Target, bacterial aspartyl-tRNA synthetase: MQIILNQTERDILFRQDPTTRHDGGYQSFLIHLQKNTNRATGDLTLTMQDLEKIPRYAFDYGNGGWEGRLKNIFQRHLGLRLGRE

Starting antibody Fv, numbered sequentially along each chain: VH: DVQLQESGPSLVKPSQTLSLTCSVTGDSKRSYIWSWIRKFPGNRLEYMGYVLRSGVTDYNPSLKSRISITRDTSKNQYYLDLNSVTTEDTATYYCANGSFAYWGQGTLVTVSA VL: DIVLTQSPATLSVTPGNSVSLSCRASQSVSTNLHWYQQKSHESPRLLIKAASTLQSGIPSRFSGSGSGTDFTLSINSVETEDFGMYFCQQSQSFPLTFGGGTKLEIK

Co-folded model of the target and the binder:
Amino acid sequence: MQIILNQTERDILFRQDPTTRHDGGYQSFLIHLQKNTNRATGDLTLTMQDLEKIPRYAFDYGNGGWEGRLKNIFQRHLGLRLGRE
Amino acid sequence: DVQLQESGPSLVKPSQTLSLTCSVTGDSKRSYIWSWIRKFPGNRLEYMGYVLRSGVTDYNPSLKSRISITRDTSKNQYYLDLNSVTTEDTATYYCANGSFAYWGQGTLVTVSA
Amino acid sequence: DIVLTQSPATLSVTPGNSVSLSCRASQSVSTNLHWYQQKSHESPRLLIKAASTLQSGIPSRFSGSGSGTDFTLSINSVETEDFGMYFCQQSQSFPLTFGGGTKLEIK
Repeated sequence: MQIILNQTERDILFRQDPTTRHDGGYQSFLIHLQKNTNRATGDLTLTMQDLEKIPRYAFDYGNGGWEGRLKNIFQRHLGLRLGRE
Repeated sequence: DVQLQESGPSLVKPSQTLSLTCSVTGDSKRSYIWSWIRKFPGNRLEYMGYVLRSGVTDYNPSLKSRISITRDTSKNQYYLDLNSVTTEDTATYYCANGSFAYWGQGTLVTVSA
Repeated sequence: DIVLTQSPATLSVTPGNSVSLSCRASQSVSTNLHWYQQKSHESPRLLIKAASTLQSGIPSRFSGSGSGTDFTLSINSVETEDFGMYFCQQSQSFPLTFGGGTKLEIK
């Protein structure tokens, strides 16, 4: 699935420090998304694994910070439940 | 466990629309991405596209002008519509979840005059 | 589209022997390569996900390896129930694509 992130969405995604890549699955996932995003154009290709992980990390771990960030990046593209409803 | 079952006509005439239903039963709470795949005579598999439970879709560019994948979340059903079919669309059609851990049994659709 | 080339097209083996099936991608798919078995008149069955992760319920005689462009499915001590078609599938790039398959048959 190809989407185009606006500047605000890109800024939020790229706020994650790449040196945190090994801190956990969530941080590794954000750095993976950074690597697949053209920061200048906002082009991002989401794999089906990415589409599964986005709502899982947002909703299933009880972490409001993860939920808030993933909503701010992806809600415009995937809806209020990030593809689940 | 999730169970999927394809249903629809087994014979479709050229130029018509092929319409199939994937009925999903069982515990599907962690599955919200639903795919259509077809297998041609000769064992070639082609990924057709997916729909999210939210209604968001993505289609194989080879089919983009002819394919529509939709859903009815109240019935937990997912639909394939393929327009303007030819004999080259003769295949076994499968639905599957997003991880491909669960597949329907497949339904053979023959396109013939 | 990413092309997956499976070899050999047909592999004849005596039960009890070990075999390796090859899948080669036209460009890197990282570890986003999956393996399926399909027997006659059945739906595909997921065996290996993400190059090397054994799917729940799959016998441990199946294993996967590789990354990038070259991938291998290994079957240690083939059993009679293992005969059928094997497909690789990549999920790195949309559209998802499948290999042409390897037929595993009794020698």

All structures and binding effects were computed, not measured, and may be mistaken.

## Design 1

Light-chain asparagine 32, which grazed target Gln49 from CDR-L1, was changed to tyrosine. The swap was predicted to diminish binding and was dropped. No reliable pose emerged to explain why.

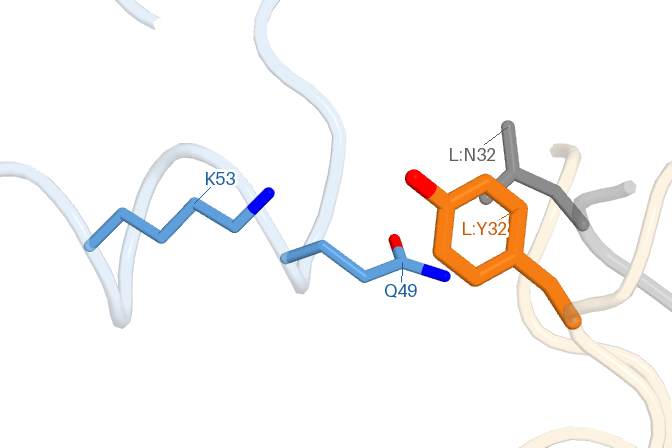
Light-chain asparagine 32 (gray) to tyrosine (orange), with target Gln49 and Lys53 (blue). The close-ups each come from a single predicted structure, whose polar contacts are dashed; the text follows the consensus of the predictions, so the two can differ.

## Design 2

The heavy-chain swaps were arginine 30 to histidine, tyrosine 50 to lysine and valine 56 to methionine. Arg30 had no steady contact, while in CDR-H2 Tyr50 lay against target Met48 and Leu51, and Val56 against target Met1. Predicted binding diminished sharply, and the starting design remained the template. The pose was uncertain. A charge beside hydrophobic residues may have been costly, but no swap was isolated.

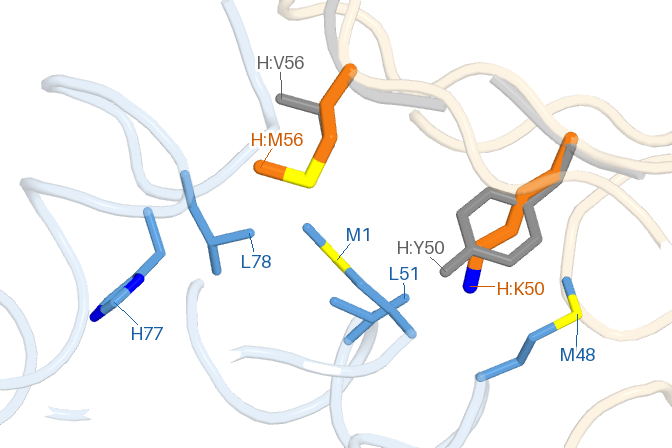
Heavy-chain valine 56 to methionine and tyrosine 50 to lysine, overlaid on the template's pose with target Met1, Met48 and Leu51.

## Design 3

Heavy-chain serine 54 in CDR-H2 went to asparagine. The serine touched target Gly83 and Glu85 and shared a backbone hydrogen bond with Gly83. This was predicted to diminish binding greatly and was discarded. The complex could not be placed reliably, perhaps because so close a backbone approach left little room.

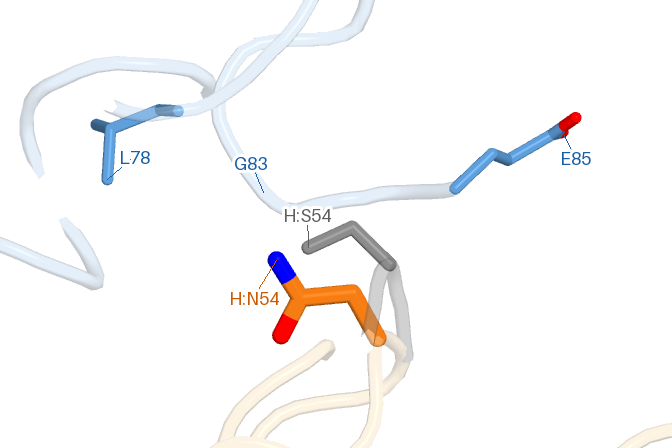
Heavy-chain serine 54 to asparagine, with target Leu78, Gly83 and Glu85.

## Design 4

Heavy-chain tryptophan 34 to phenylalanine and tyrosine 50 to phenylalanine accompanied light-chain asparagine 32 to tyrosine. Trp34 had no steady contact, Tyr50 met target Met48 and Leu51, and Asn32 grazed target Gln49. The combination was predicted to boost binding and became the template.

Heavy-chain Phe50 kept both contacts, Phe34 made none, and light-chain Tyr32 settled against target Gln49. Light-chain Phe94 gained target Thr47 and Met48, while light-chain Leu96 lost Met48 and heavy-chain Asp58 lost its hydrogen bond to target Met1. Better packing may have outweighed the losses, though this design alone credited no single swap.

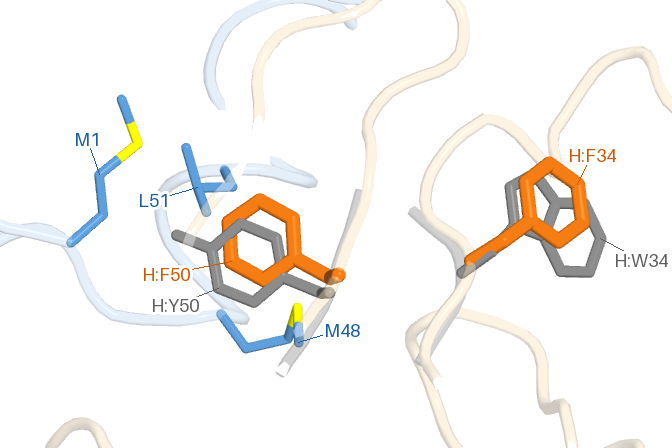
Heavy-chain tyrosine 50 and tryptophan 34, each to phenylalanine, with target Met1, Met48 and Leu51.

## Design 5

Heavy-chain tyrosine 32 and arginine 53 each went to glycine, and serine 54 to tyrosine. Tyr32 had hydrogen-bonded to the backbone of target Glu52 and touched Pro55 and Arg84. Arg53 had met target Arg84, and Ser54 target Gly83 and Glu85. The set was predicted to diminish binding and was not kept.

Heavy-chain Gly32 only brushed the target, Gly53 made a backbone hydrogen bond to target Gly83, and Tyr54 met target Gly79. Target Glu85 gained a salt bridge from heavy-chain Arg71 and a hydrogen bond from heavy-chain Tyr78, apparently too little to replace the lost packing.

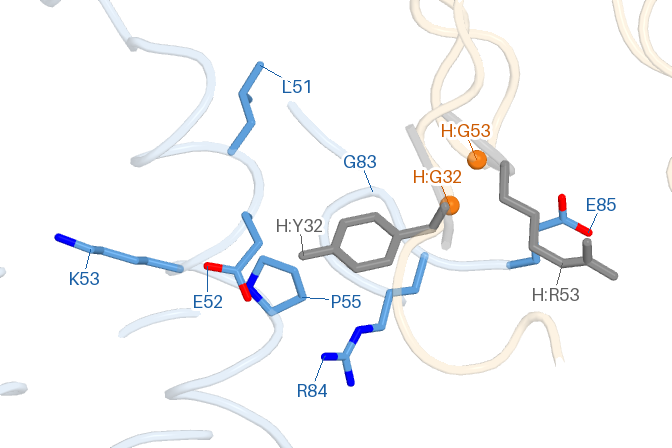
Heavy-chain tyrosine 32 and arginine 53, each to glycine, with target Glu52, Pro55, Gly83 and Arg84.

## Design 6

Heavy-chain serine 35 in CDR-H1, scarcely reaching target Met48, was swapped to tryptophan. A predicted boost in binding made this the template. Trp35, heavy-chain Phe100 and light-chain Ser91 now pressed against Met48, and heavy-chain Ser54 hydrogen-bonded to the backbone of target Leu78. Heavy-chain Tyr32 and Ile33 lost some packing, but enclosing the hydrophobic methionine probably mattered more.

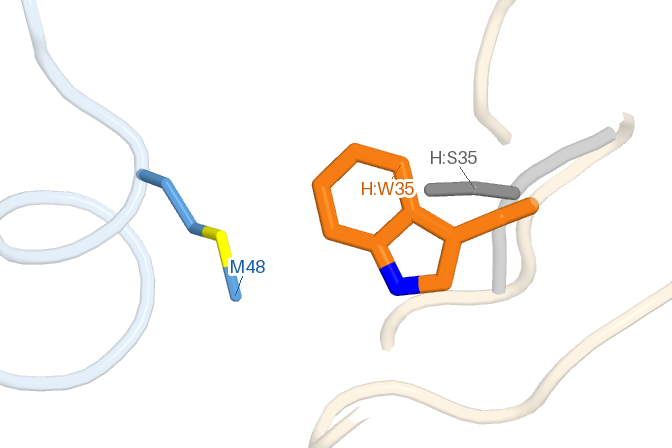
Heavy-chain serine 35 to tryptophan, with target Met48.

## Design 7

Light-chain tyrosine 32, resting on target Gln49, went to valine. Modelled binding diminished steeply, so tyrosine stayed. Valine hardly reached Gln49, suggesting that the ring's reach mattered in this template, although tyrosine alone had hurt the starting design.

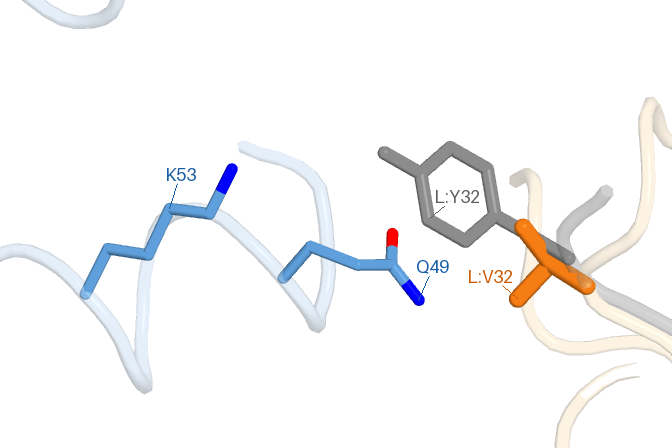
Light-chain tyrosine 32 to valine, with target Gln49 and Lys53.

## Design 8

Heavy-chain phenylalanine 50 to tyrosine and glycine 98 to asparagine joined light-chain phenylalanine 94 to lysine. Phe50 had touched target Leu51, Gly98 in CDR-H3 had grazed target Met48, and Phe94 had covered target Thr47, Met48 and Leu51. The swaps were predicted to diminish binding severely and were dropped. No dependable pose resulted. All three added polarity near a hydrophobic patch, a plausible shared cause.

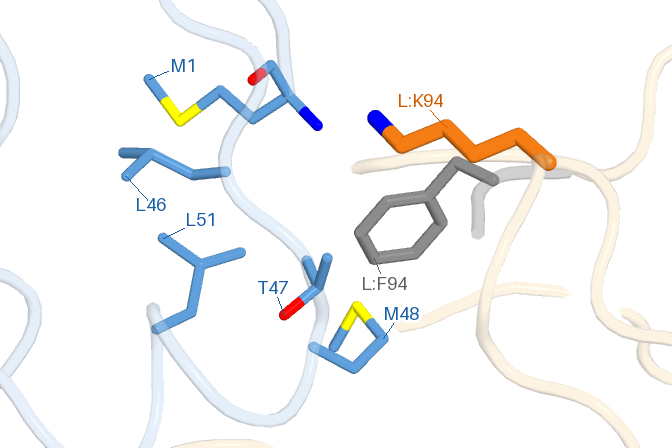
Light-chain phenylalanine 94 to lysine, with target Thr47, Met48 and Leu51.

## Design 9

Heavy-chain phenylalanine 50, against target Leu51, was changed to tyrosine alone. This was predicted to diminish binding greatly, and Phe50 stayed. The pose was unresolved, but only a hydroxyl had been added, suggesting that this template poorly tolerated extra polarity or bulk there.

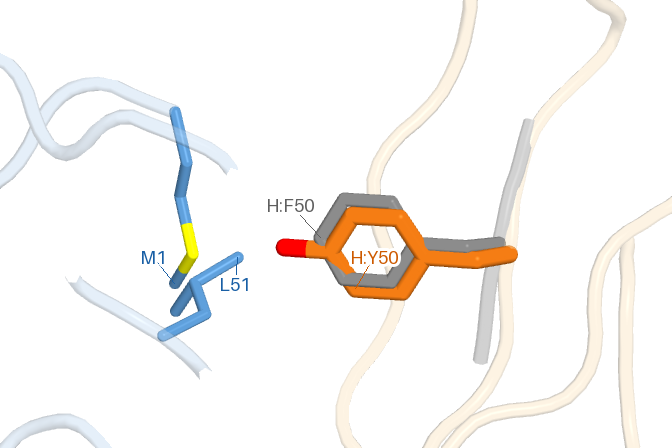
Heavy-chain phenylalanine 50 to tyrosine, overlaid on the template's pose with target Met1 and Leu51.

## Design 10

Heavy-chain serine 54, hydrogen-bonded to the target backbone at Leu78 and Gly83, went to tyrosine. Computed binding diminished sharply, leaving the template unchanged. There was no trustworthy pose, but a large ring probably could not reproduce serine's short-range bond to Leu78.

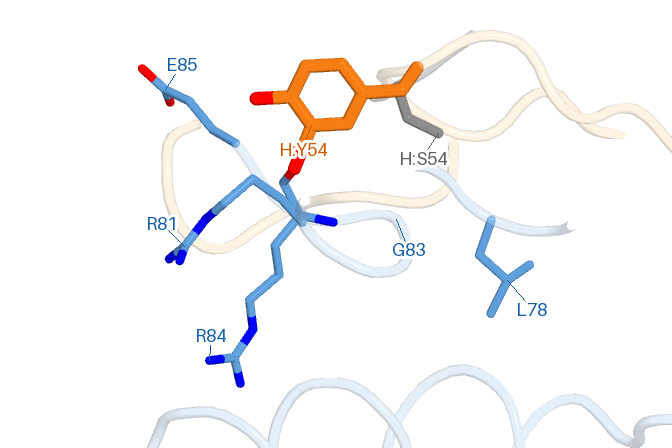
Heavy-chain serine 54 to tyrosine, with target Leu78 and Gly83.

## Design 11

Heavy-chain tyrosine 32 to asparagine and tryptophan 35 to serine came with light-chain tyrosine 32 to asparagine. On the target, the first had contacted Glu52, Pro55 and Arg84, the second Met48, and the third Gln49. Together they were predicted to diminish binding greatly, and none was kept.

Heavy-chain Asn32 retained only target Arg84, and the other two barely reached their partners. Target Met48 traded heavy-chain Phe100 and light-chain Ser91 for heavy-chain Ile33 and Phe50, while heavy-chain Thr73 hydrogen-bonded to target Glu85. These shifts apparently could not replace the aromatic packing.

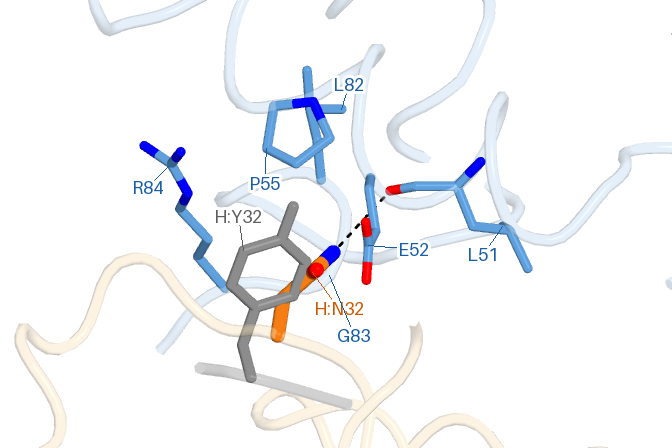
Heavy-chain tyrosine 32 to asparagine, with target Glu52, Pro55 and Arg84.

## Design 12

The heavy-chain swaps were tyrosine 32 to isoleucine, aspartate 58 to serine and phenylalanine 100 to leucine. Tyr32 had contacted target Glu52, Pro55 and Arg84, Asp58 target Met1, and Phe100 target Met48. Predicted binding was about unchanged, and the template stood.

Heavy-chain Ile32 lay against target Pro55, Gly83 and Arg84, while Ser58 and Leu100 made no steady contact. Light-chain Ser91 lost its backbone hydrogen bond to target Gln49, and heavy-chain Thr73 reached target Glu85. The lost contacts were perhaps minor, or offset by the new ones.

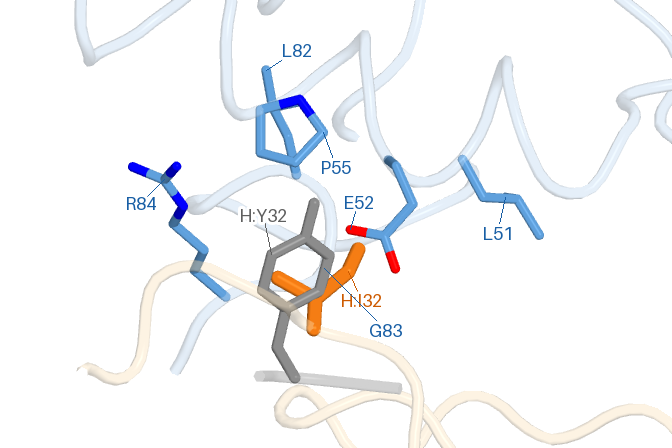
Heavy-chain tyrosine 32 to isoleucine, with target Pro55, Gly83 and Arg84.

## Design 13

Heavy-chain serine 54, the hydrogen-bond partner of target Leu78 and Gly83, was swapped to arginine. The change was predicted to diminish binding severely and was discarded. No reliable pose formed. As with asparagine and tyrosine, excess size was a likely cause.

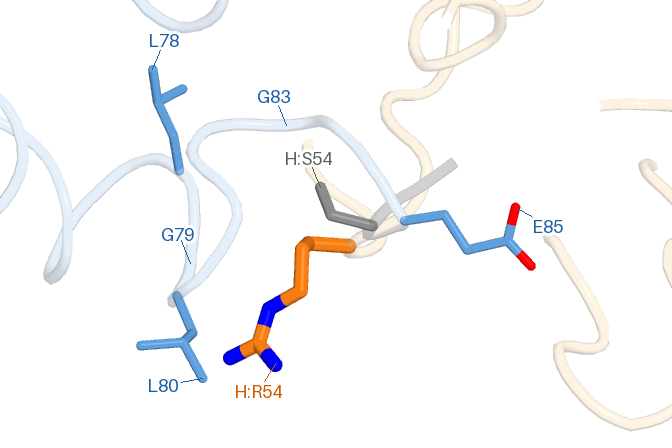
Heavy-chain serine 54 to arginine, with target Leu78, Gly83 and Glu85.

## Design 14

Heavy-chain leucine 52, lying against target Gly83 from CDR-H2, went to isoleucine. Expected binding diminished greatly, so leucine stayed. The pose was uncertain, but branching nearer the backbone may have disturbed the loop's fit.

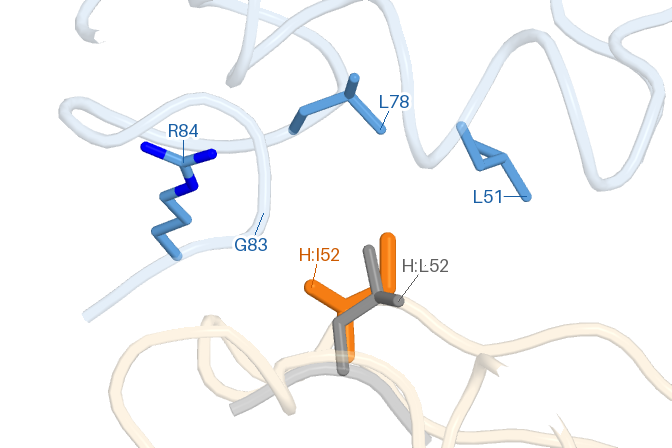
Heavy-chain leucine 52 to isoleucine, with target Leu78 and Gly83.

## Design 15

Heavy-chain threonine 57, a CDR-H2 residue without steady target contact, was changed to proline. This was predicted to boost binding and became the template. Proline made no steady contact either, but heavy-chain Leu52 gained target Leu78 and Ser54 gained target Gly79, while Val56 left target Met1. Proline's restricted backbone may have held the loop in a favorable shape.

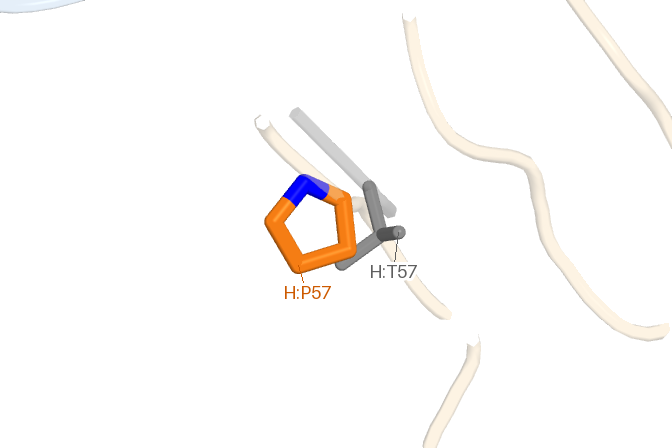
Heavy-chain threonine 57 to proline, with no target residue near enough to draw.

## Design 16

Light-chain phenylalanine 94 in CDR-L3, covering target Thr47, Met48 and Leu51, went to leucine. The swap was predicted to diminish binding sharply and was dropped. No dependable pose emerged. Since leucine is also hydrophobic, the ring's broad face probably mattered.

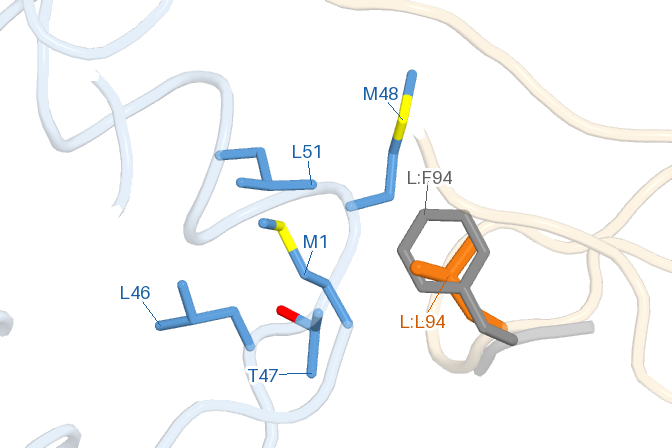
Light-chain phenylalanine 94 to leucine, with target Thr47, Met48 and Leu51.

## What the predictions favored

The best overall was design 15: VH: DVQLQESGPSLVKPSQTLSLTCSVTGDSKRSYIFWWIRKFPGNRLEYMGFVLRSGVPDYNPSLKSRISITRDTSKNQYYLDLNSVTTEDTATYYCANGSFAYWGQGTLVTVSA VL: DIVLTQSPATLSVTPGNSVSLSCRASQSVSTYLHWYQQKSHESPRLLIKAASTLQSGIPSRFSGSGSGTDFTLSINSVETEDFGMYFCQQSQSFPLTFGGGTKLEIK

It carried heavy-chain Phe34, Trp35, Phe50 and Pro57 with light-chain Tyr32. Its interface was modelled confidently, and its predicted binding was far better than the starting design's.

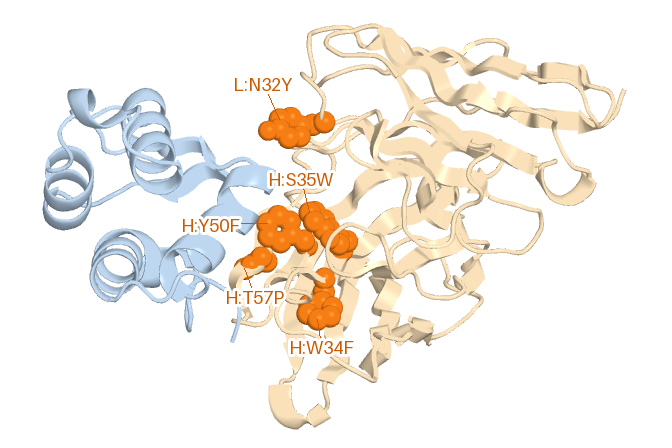
The final complex, with the target pale blue, the binder pale orange and the changed side chains as orange spheres.

The predictions favored aromatic side chains around target Met48 and Leu51, supplied by heavy-chain Trp35 and Phe50 and light-chain Phe94. In that setting they also preferred light-chain Tyr32 against target Gln49. Along target Leu78, Gly79 and Gly83, they favored a close-fitting heavy-chain loop with Leu52, a small hydrogen-bonding Ser54 and, probably for shape, Pro57. Heavy-chain position 32 seemed to need enough bulk to cover target Pro55 and Arg84, though it was only varied alongside other swaps.

The changes to avoid, by these predictions, were polar groups at heavy-chain position 50, larger residues at heavy-chain 54, isoleucine at heavy-chain 52, and loss of the rings at light-chain 32 and 94.